# Mutating an antibody Fv against a UPF0033 domain protein

The target is a UPF0033 domain-containing protein from Gammaproteobacteria.

Target sequence: MNDPNQQLPRIAYEEITTHVVTTDVDASGLRCPLPLLRAKQTLRELASGELLRVRATDAGSVRDFYAFAEISGHALEGFCEQDGCYLYLLRKK

Starting Fv, numbered sequentially along each chain: VH: QVQLVQSGAEVKKPGASVKVSCKASGYNFLLFFIHWVRQAPGQGLEWMGYINDNIDRLKYNEKFKGKATMTSDTSASTAYMELSSLRSDDTAVYYCARDSEKDPLVLEYWGQGTTVTVSS VL: DIVMTQSPSTLSASVGDRVTITCKASQSIGDWLAWYQQKPGKAPKLLISDASTLQSGVPSRFSGSGSGTEFTLTISSLQPDDFATYFCQQDDEAPVTFGQGTKLEIK

The two are predicted to dock like this:
């Protein structure tokens, strides 16, 4: 299904999990929109240019993080979906 | 440790308004929803809506649109619910509640309730 | 809105009895169901989430089961502290809706 909301910056699982980041947020098991709440709180604590990796397991997080990046100005620099796991790289604007 | 403390009981005349407060402590207020639930005397529970101003999420049960106004002050970790144009059938206990760690629609912690009595 | 219907509305039982309360949803809600206990003059207390997951600090004599449209709350051996009103609640979608309640009374 080719939807503009699915033009995500996809990278390999090995690449996203070994990426050097400032901090990680594990939002596994959380129902949407709770992963977004955790990520936004963490981003408030980061300096401009710092990088956050988020792990989620609710498929609804894909739409939440895509929309959040478009509105907030934080850059979604990486995405991976594998085995019911959704990983995001977000750079603080 | 999580605690929701509500403002005290109110007695109002028809046509007045009332604002109930819910002060949260023991957790990060920005990470959770505050829900409001009504219980009329001898009756069951009715969900009124929820709010999280950190992500600009506000939802009302359609039954209470125009009657209830929910707001919050995140710097004070406090949620508010205002009822307008009060009628006798607005007499009820009003609870605030915080969602669970995993599900925004499961109500894990509850305030003690605020009784609002509307009488002539 | 999803209508939640509990039965019975009132249940009389003795200490030591096994009791069962039923909750039916007007459409499938998967396992998105919670149970609450409420004593007179007190706020509700969450007992069970996800139809069967017992909350921390809740005695193991409480259990929940079911999925789809039919759910049960069971108390395996009723204790004096268990006389209260019990509500089911669907958390599948907003508006969140509750059953009308089941009052559990001493026989």

The structures and binding effects described here may be plausible, but all are computed rather than measured.

## H:L30I

H:Leu30, in CDR-H1, only grazes the target's Leu37, Gln41 and Arg44 (H: and L: mark the heavy and light chains, and target residues have no prefix). For binding to the target, H:L30I is predicted to be detrimental. The variant cannot be placed reliably, so its contacts offer no explanation.

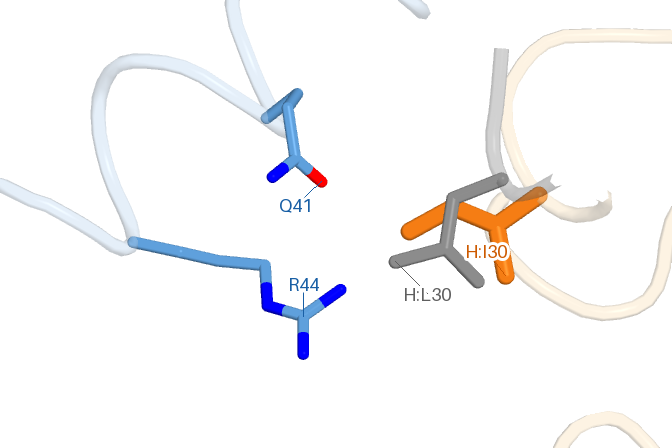
H:L30I near Gln41 and Arg44, with the old side chain gray, the new one orange and target residues blue. The close-ups each come from a single predicted structure, whose polar contacts are dashed; only those that persist from model to model count as bonds in the text.

## H:D99N

H:Asp99, in CDR-H3, brushes Leu34. The mutation to asparagine improves the predicted affinity, and this variant becomes the current lead.

The amide touches Leu34 just as lightly, but contacts shift elsewhere. H:Leu30 settles against Gln41 and H:Phe33 against Leu34, while H:Asp53 forms a salt bridge with Lys40. Backbone hydrogen bonds from H:Leu31 to Arg38 and H:Asn54 to Lys40 disappear, as does the contact of H:Ile55 with Pro33. A neutral group of the same size is probably easier to bury beside a leucine.

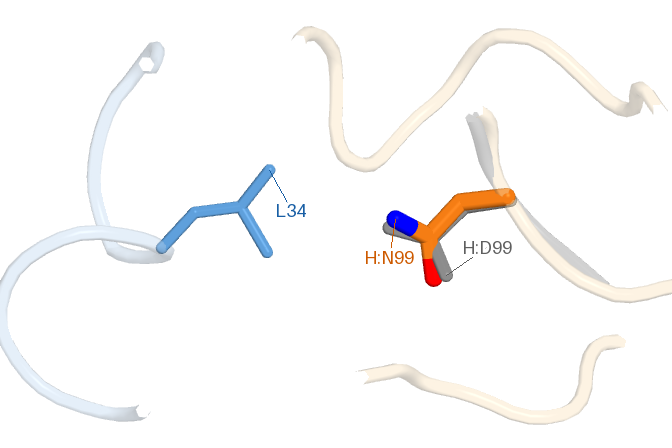
H:D99N beside Leu34.

## H:N99Y

Tyrosine now replaces H:Asn99, which just reaches Leu34. The variant is expected to lose much of the current lead's affinity. No dependable binding mode emerges, perhaps because the ring does not fit here.

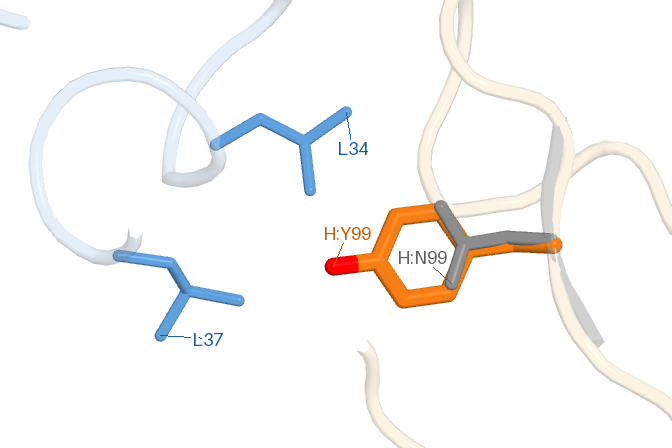
H:N99Y overlaid on the earlier pose, with Leu34 and Leu37.

## H:K102D

H:Lys102, in CDR-H3, lies against the target's Leu30 and shares a main-chain hydrogen bond with Arg31. Given H:K102D, we would expect greatly diminished binding. The variant's placement is uncertain, but a short carboxylate may replace lysine's aliphatic stem poorly, and it would sit unfavorably between the acidic H:Glu101 and H:Asp103.

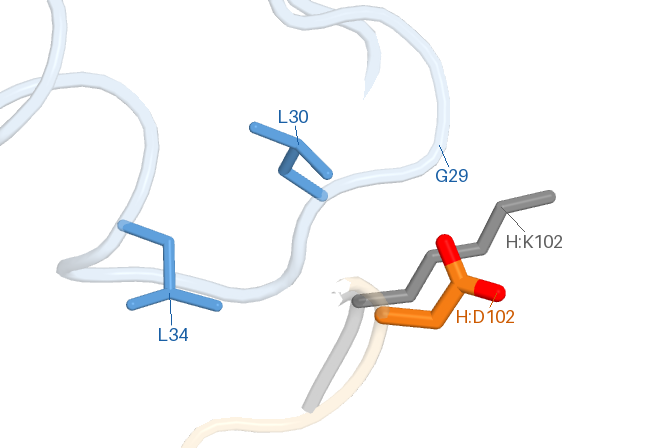
H:K102D overlaid on the earlier pose, with the target's Gly29, Leu30 and Leu34.

## H:R57W

In the current lead, H:Arg57 of CDR-H2 rests on Leu37. With tryptophan here, the predicted outcome is essentially no change in affinity, and arginine stays.

The indole lies on Pro33, H:Ile55 picks up Pro33 and Leu36, and H:Asn54 regains its backbone hydrogen bond to Lys40. However, H:Asp53 and H:Asp56 lose salt bridges to Lys40, and L:Asp92 loses its bridge to Arg31. The gains and losses plausibly cancel.

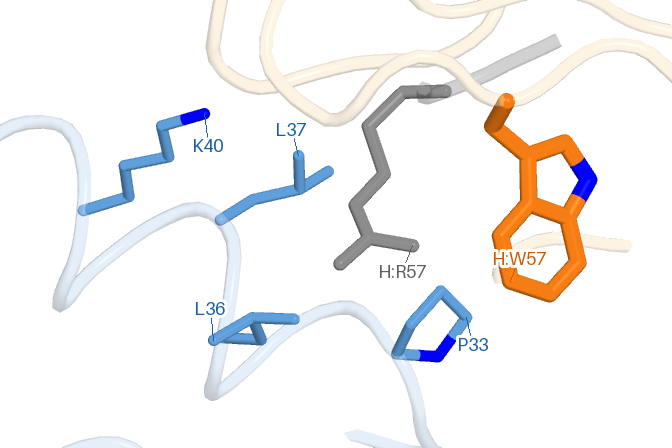
H:R57W with Pro33, Leu36, Leu37 and Lys40.

## H:N99W

This mutation returns to H:Asn99 and its glancing contact with Leu34. For modelled binding, tryptophan is strongly detrimental. As with tyrosine, the complex cannot be modelled with confidence, and together the two suggest there is too little room for an aromatic ring.

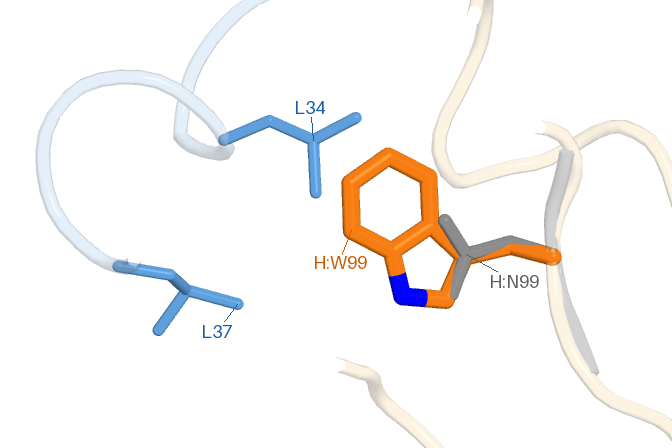
H:N99W overlaid on the earlier pose, with Leu34 and Leu37.

## H:L31Q

H:Leu31, in CDR-H1, sits against Arg38 and Gln41 on a target helix. Introducing glutamine compromises the predicted affinity. H:Gln31 keeps both contacts and even adds a hydrogen bond to Arg38, which may not repay the cost of stripping water from the amide.

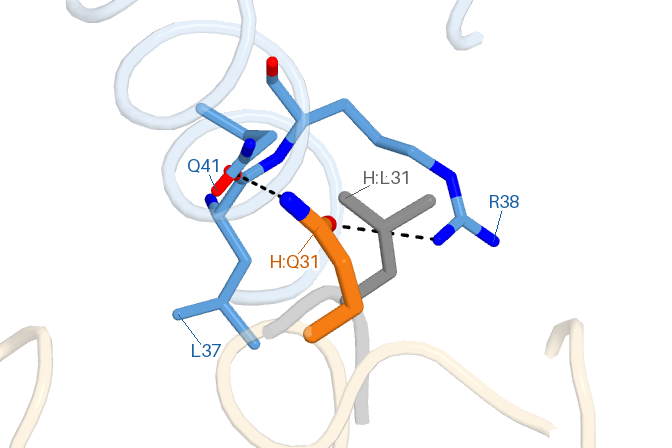
H:L31Q with Leu37, Arg38 and Gln41.

## H:K102E

Glutamate takes the place of H:Lys102, which contacts the target's Leu30 and the backbone of Arg31. The variant is predicted to lose affinity heavily, and it has no trustworthy pose. Since the longer acid fares as poorly as aspartate, charge reversal looks a likelier cause than length alone.

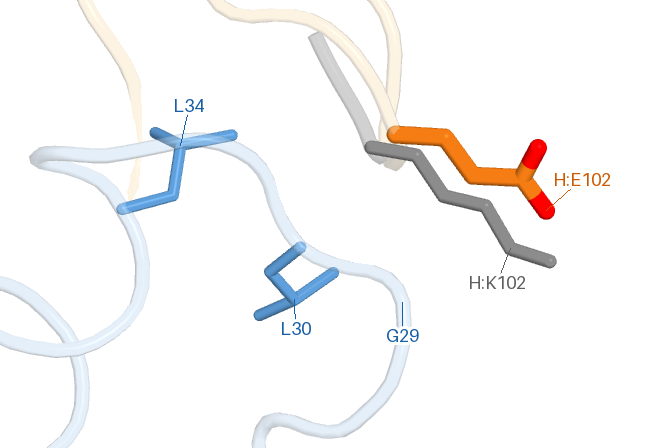
H:K102E overlaid on the earlier pose, with the target's Gly29, Leu30 and Leu34.

## H:N52I

H:Asn52, in CDR-H2, leans on Leu37. Given isoleucine, binding is expected to be about unaltered, so the current lead stands.

H:Ile52 still meets Leu37, now joined by H:Leu31 and H:Asn54, and the latter gains a backbone hydrogen bond to Lys40. Meanwhile H:Arg57 leaves Leu37, and H:Asp53 and H:Asp56 lose their salt bridges to Lys40. It looks like an even trade.

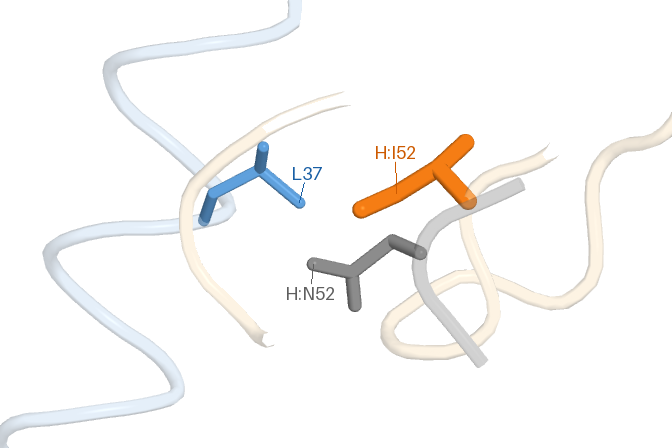
H:N52I beside Leu37.

## L:D91S

L:Asp91, in CDR-L3, makes a backbone hydrogen bond to Arg31. For serine, the prediction is a gain of affinity, and the mutation joins H:D99N in the current lead.

The hydrogen bond persists, so the contacts do not explain the gain. Possibly Arg31, which H:Asp103 has also been pairing with, needs no further carboxylate buried nearby.

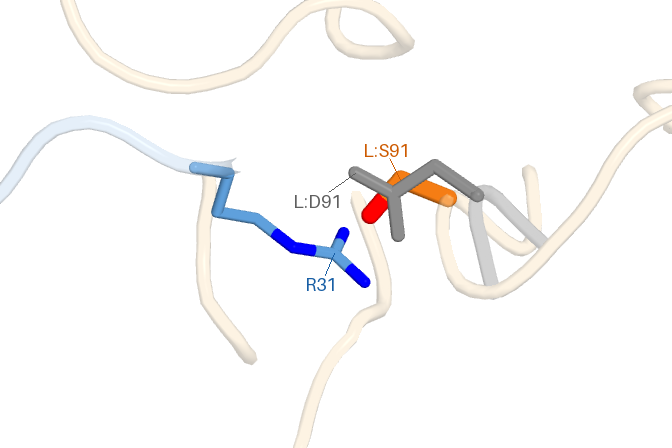
L:D91S beside Arg31.

## H:N54D

In the current lead, H:Asn54 of CDR-H2 has a backbone hydrogen bond to Lys40. The H:N54D variant is predicted to gain affinity and is carried forward.

Aspartate keeps that bond, nestles against Lys40 and forms salt bridges with both Lys40 and Arg44. These basic residues lie a helical turn apart, and adding a complementary charge with almost no change in shape probably accounts for the benefit.

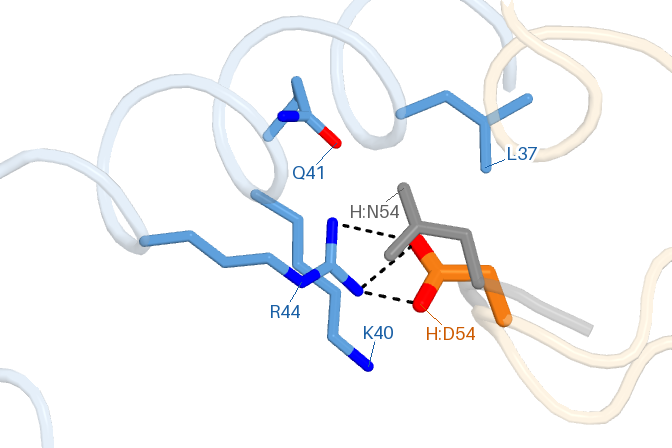
H:N54D with Leu37, Lys40, Gln41 and Arg44.

## H:L31F

H:Leu31 now contacts Leu37 as well as Arg38 and Gln41. With phenylalanine, we would expect sharply diminished binding. The ring touches the same residues, but H:Asp54 loses its salt bridge to Lys40, suggesting that the extra bulk disturbs how the Fv sits on the helix.

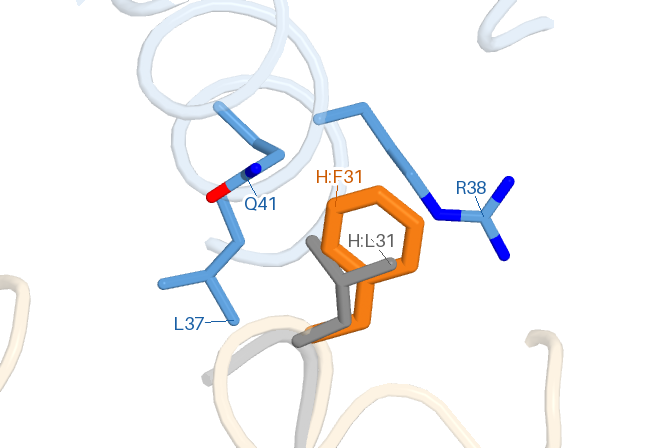
H:L31F with Leu37, Arg38 and Gln41.

## H:E101D

H:Glu101, in CDR-H3, forms a salt bridge with Arg38. Shortening it to aspartate is about neutral for predicted binding, and glutamate is retained. H:Asp101 loses the bridge and only skims the target's Leu30, Leu34 and Arg38, so this ion pair may contribute little overall.

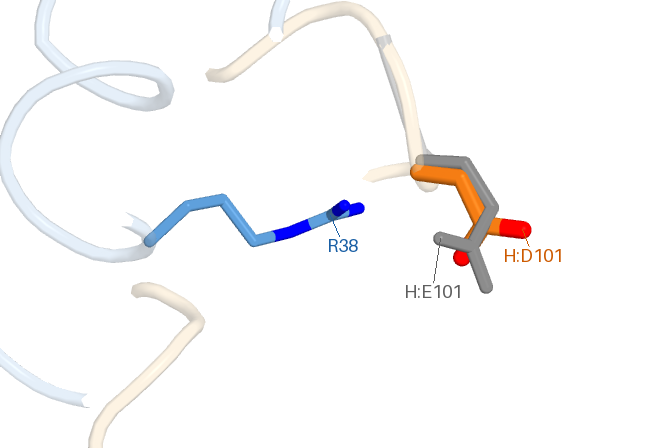
H:E101D beside Arg38.

## L:S52D

L:Ser52, in CDR-L2, makes no consistent contact with the target. Introducing aspartate roughly conserves the computed affinity, and the mutation is not kept. The acid finds no partner either, and is presumably too distant to matter.

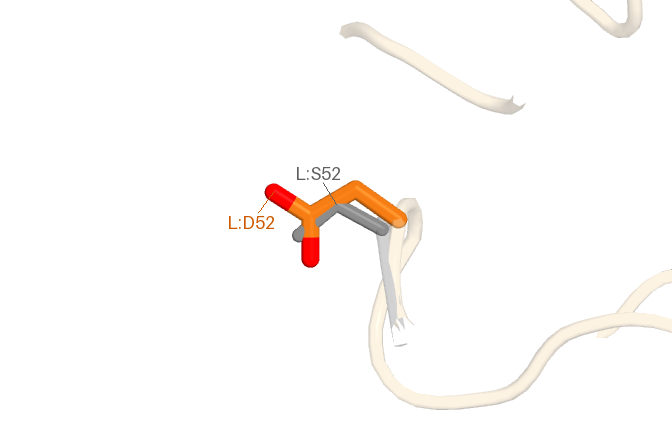
L:S52D, with no target residue close enough to draw.

## H:I55R

Arginine replaces H:Ile55, the CDR-H2 residue covering Pro33, Leu36 and Leu37. The variant is expected to lose affinity.

H:Arg55 has no lasting hold on the target, H:Leu31 leaves Leu37, and H:Asp54 loses its packing and backbone hydrogen bond with Lys40. New contacts of H:Leu30 with Gln41 and Arg44, and of H:Phe33 with Leu37, apparently cannot make up for uncovering a hydrophobic patch.

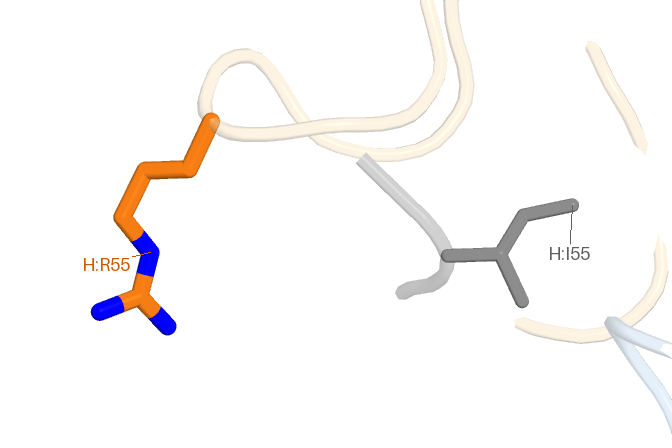
H:I55R with the old binder overlaid on the new pose and no target residue close enough to draw.

## H:L31H

Histidine replaces H:Leu31 against Leu37, Arg38 and Gln41. The expectation is for greatly weakened binding. H:His31 keeps Arg38 and Gln41 and hydrogen-bonds to the arginine, but loses Leu37. Taken with glutamine and phenylalanine, this suggests that the site needs both leucine's shape and its nonpolar character.

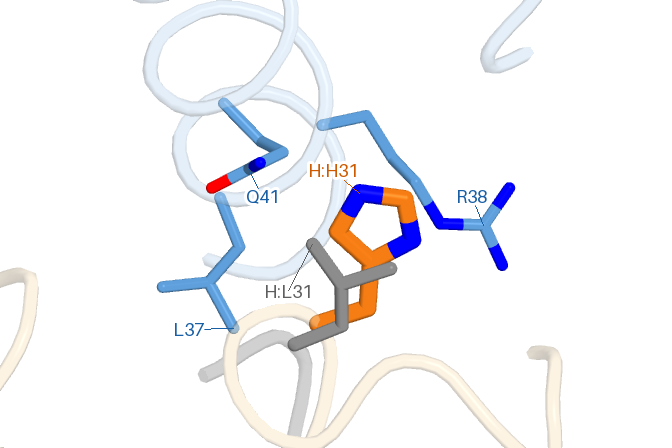
H:L31H with Leu37, Arg38 and Gln41.

## H:D99N/L:D91S/H:N54D

The best design carries H:D99N/L:D91S/H:N54D. It is predicted to bind far better than the starting Fv, and its interface is modelled with confidence.

Final sequence: VH: QVQLVQSGAEVKKPGASVKVSCKASGYNFLLFFIHWVRQAPGQGLEWMGYINDDIDRLKYNEKFKGKATMTSDTSASTAYMELSSLRSDDTAVYYCARNSEKDPLVLEYWGQGTTVTVSS VL: DIVMTQSPSTLSASVGDRVTITCKASQSIGDWLAWYQQKPGKAPKLLISDASTLQSGVPSRFSGSGSGTEFTLTISSLQPDDFATYFCQQSDEAPVTFGQGTKLEIK

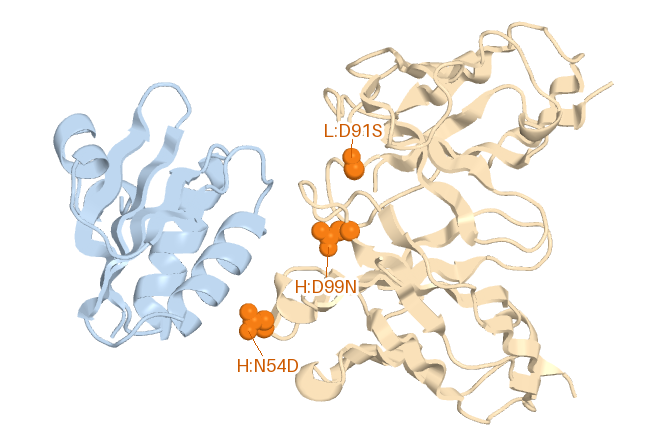
The final complex, with the target pale blue, the binder pale orange and the mutated side chains as orange spheres.

The predictions favor a binder that covers the target's hydrophobic Pro33, Leu34, Leu36 and Leu37 and places acids selectively at the basic residues around them. Aliphatic side chains are preferred at H:Leu31 and H:Ile55, with H:Phe33, H:Asn52 and H:Pro104 adding to the cover, and H:Asp54 supplies the acid for Lys40 and Arg44. Arg31 is held by H:Asp103, H:Pro104 and L:Trp32, none of which is varied here, and by backbone hydrogen bonds with H:Lys102 and L:Ser91.

Despite those basic residues, negative charge is not favored everywhere. Small neutral side chains do better than aspartate at H:99 and L:91, and lysine does far better than either acid at H:102. The predictions also argue against aromatic rings at H:99, rings or polar groups at H:31, arginine at H:55 and isoleucine at H:30, while H:52, H:57, H:101 and L:52 tolerate the one substitution tried at each.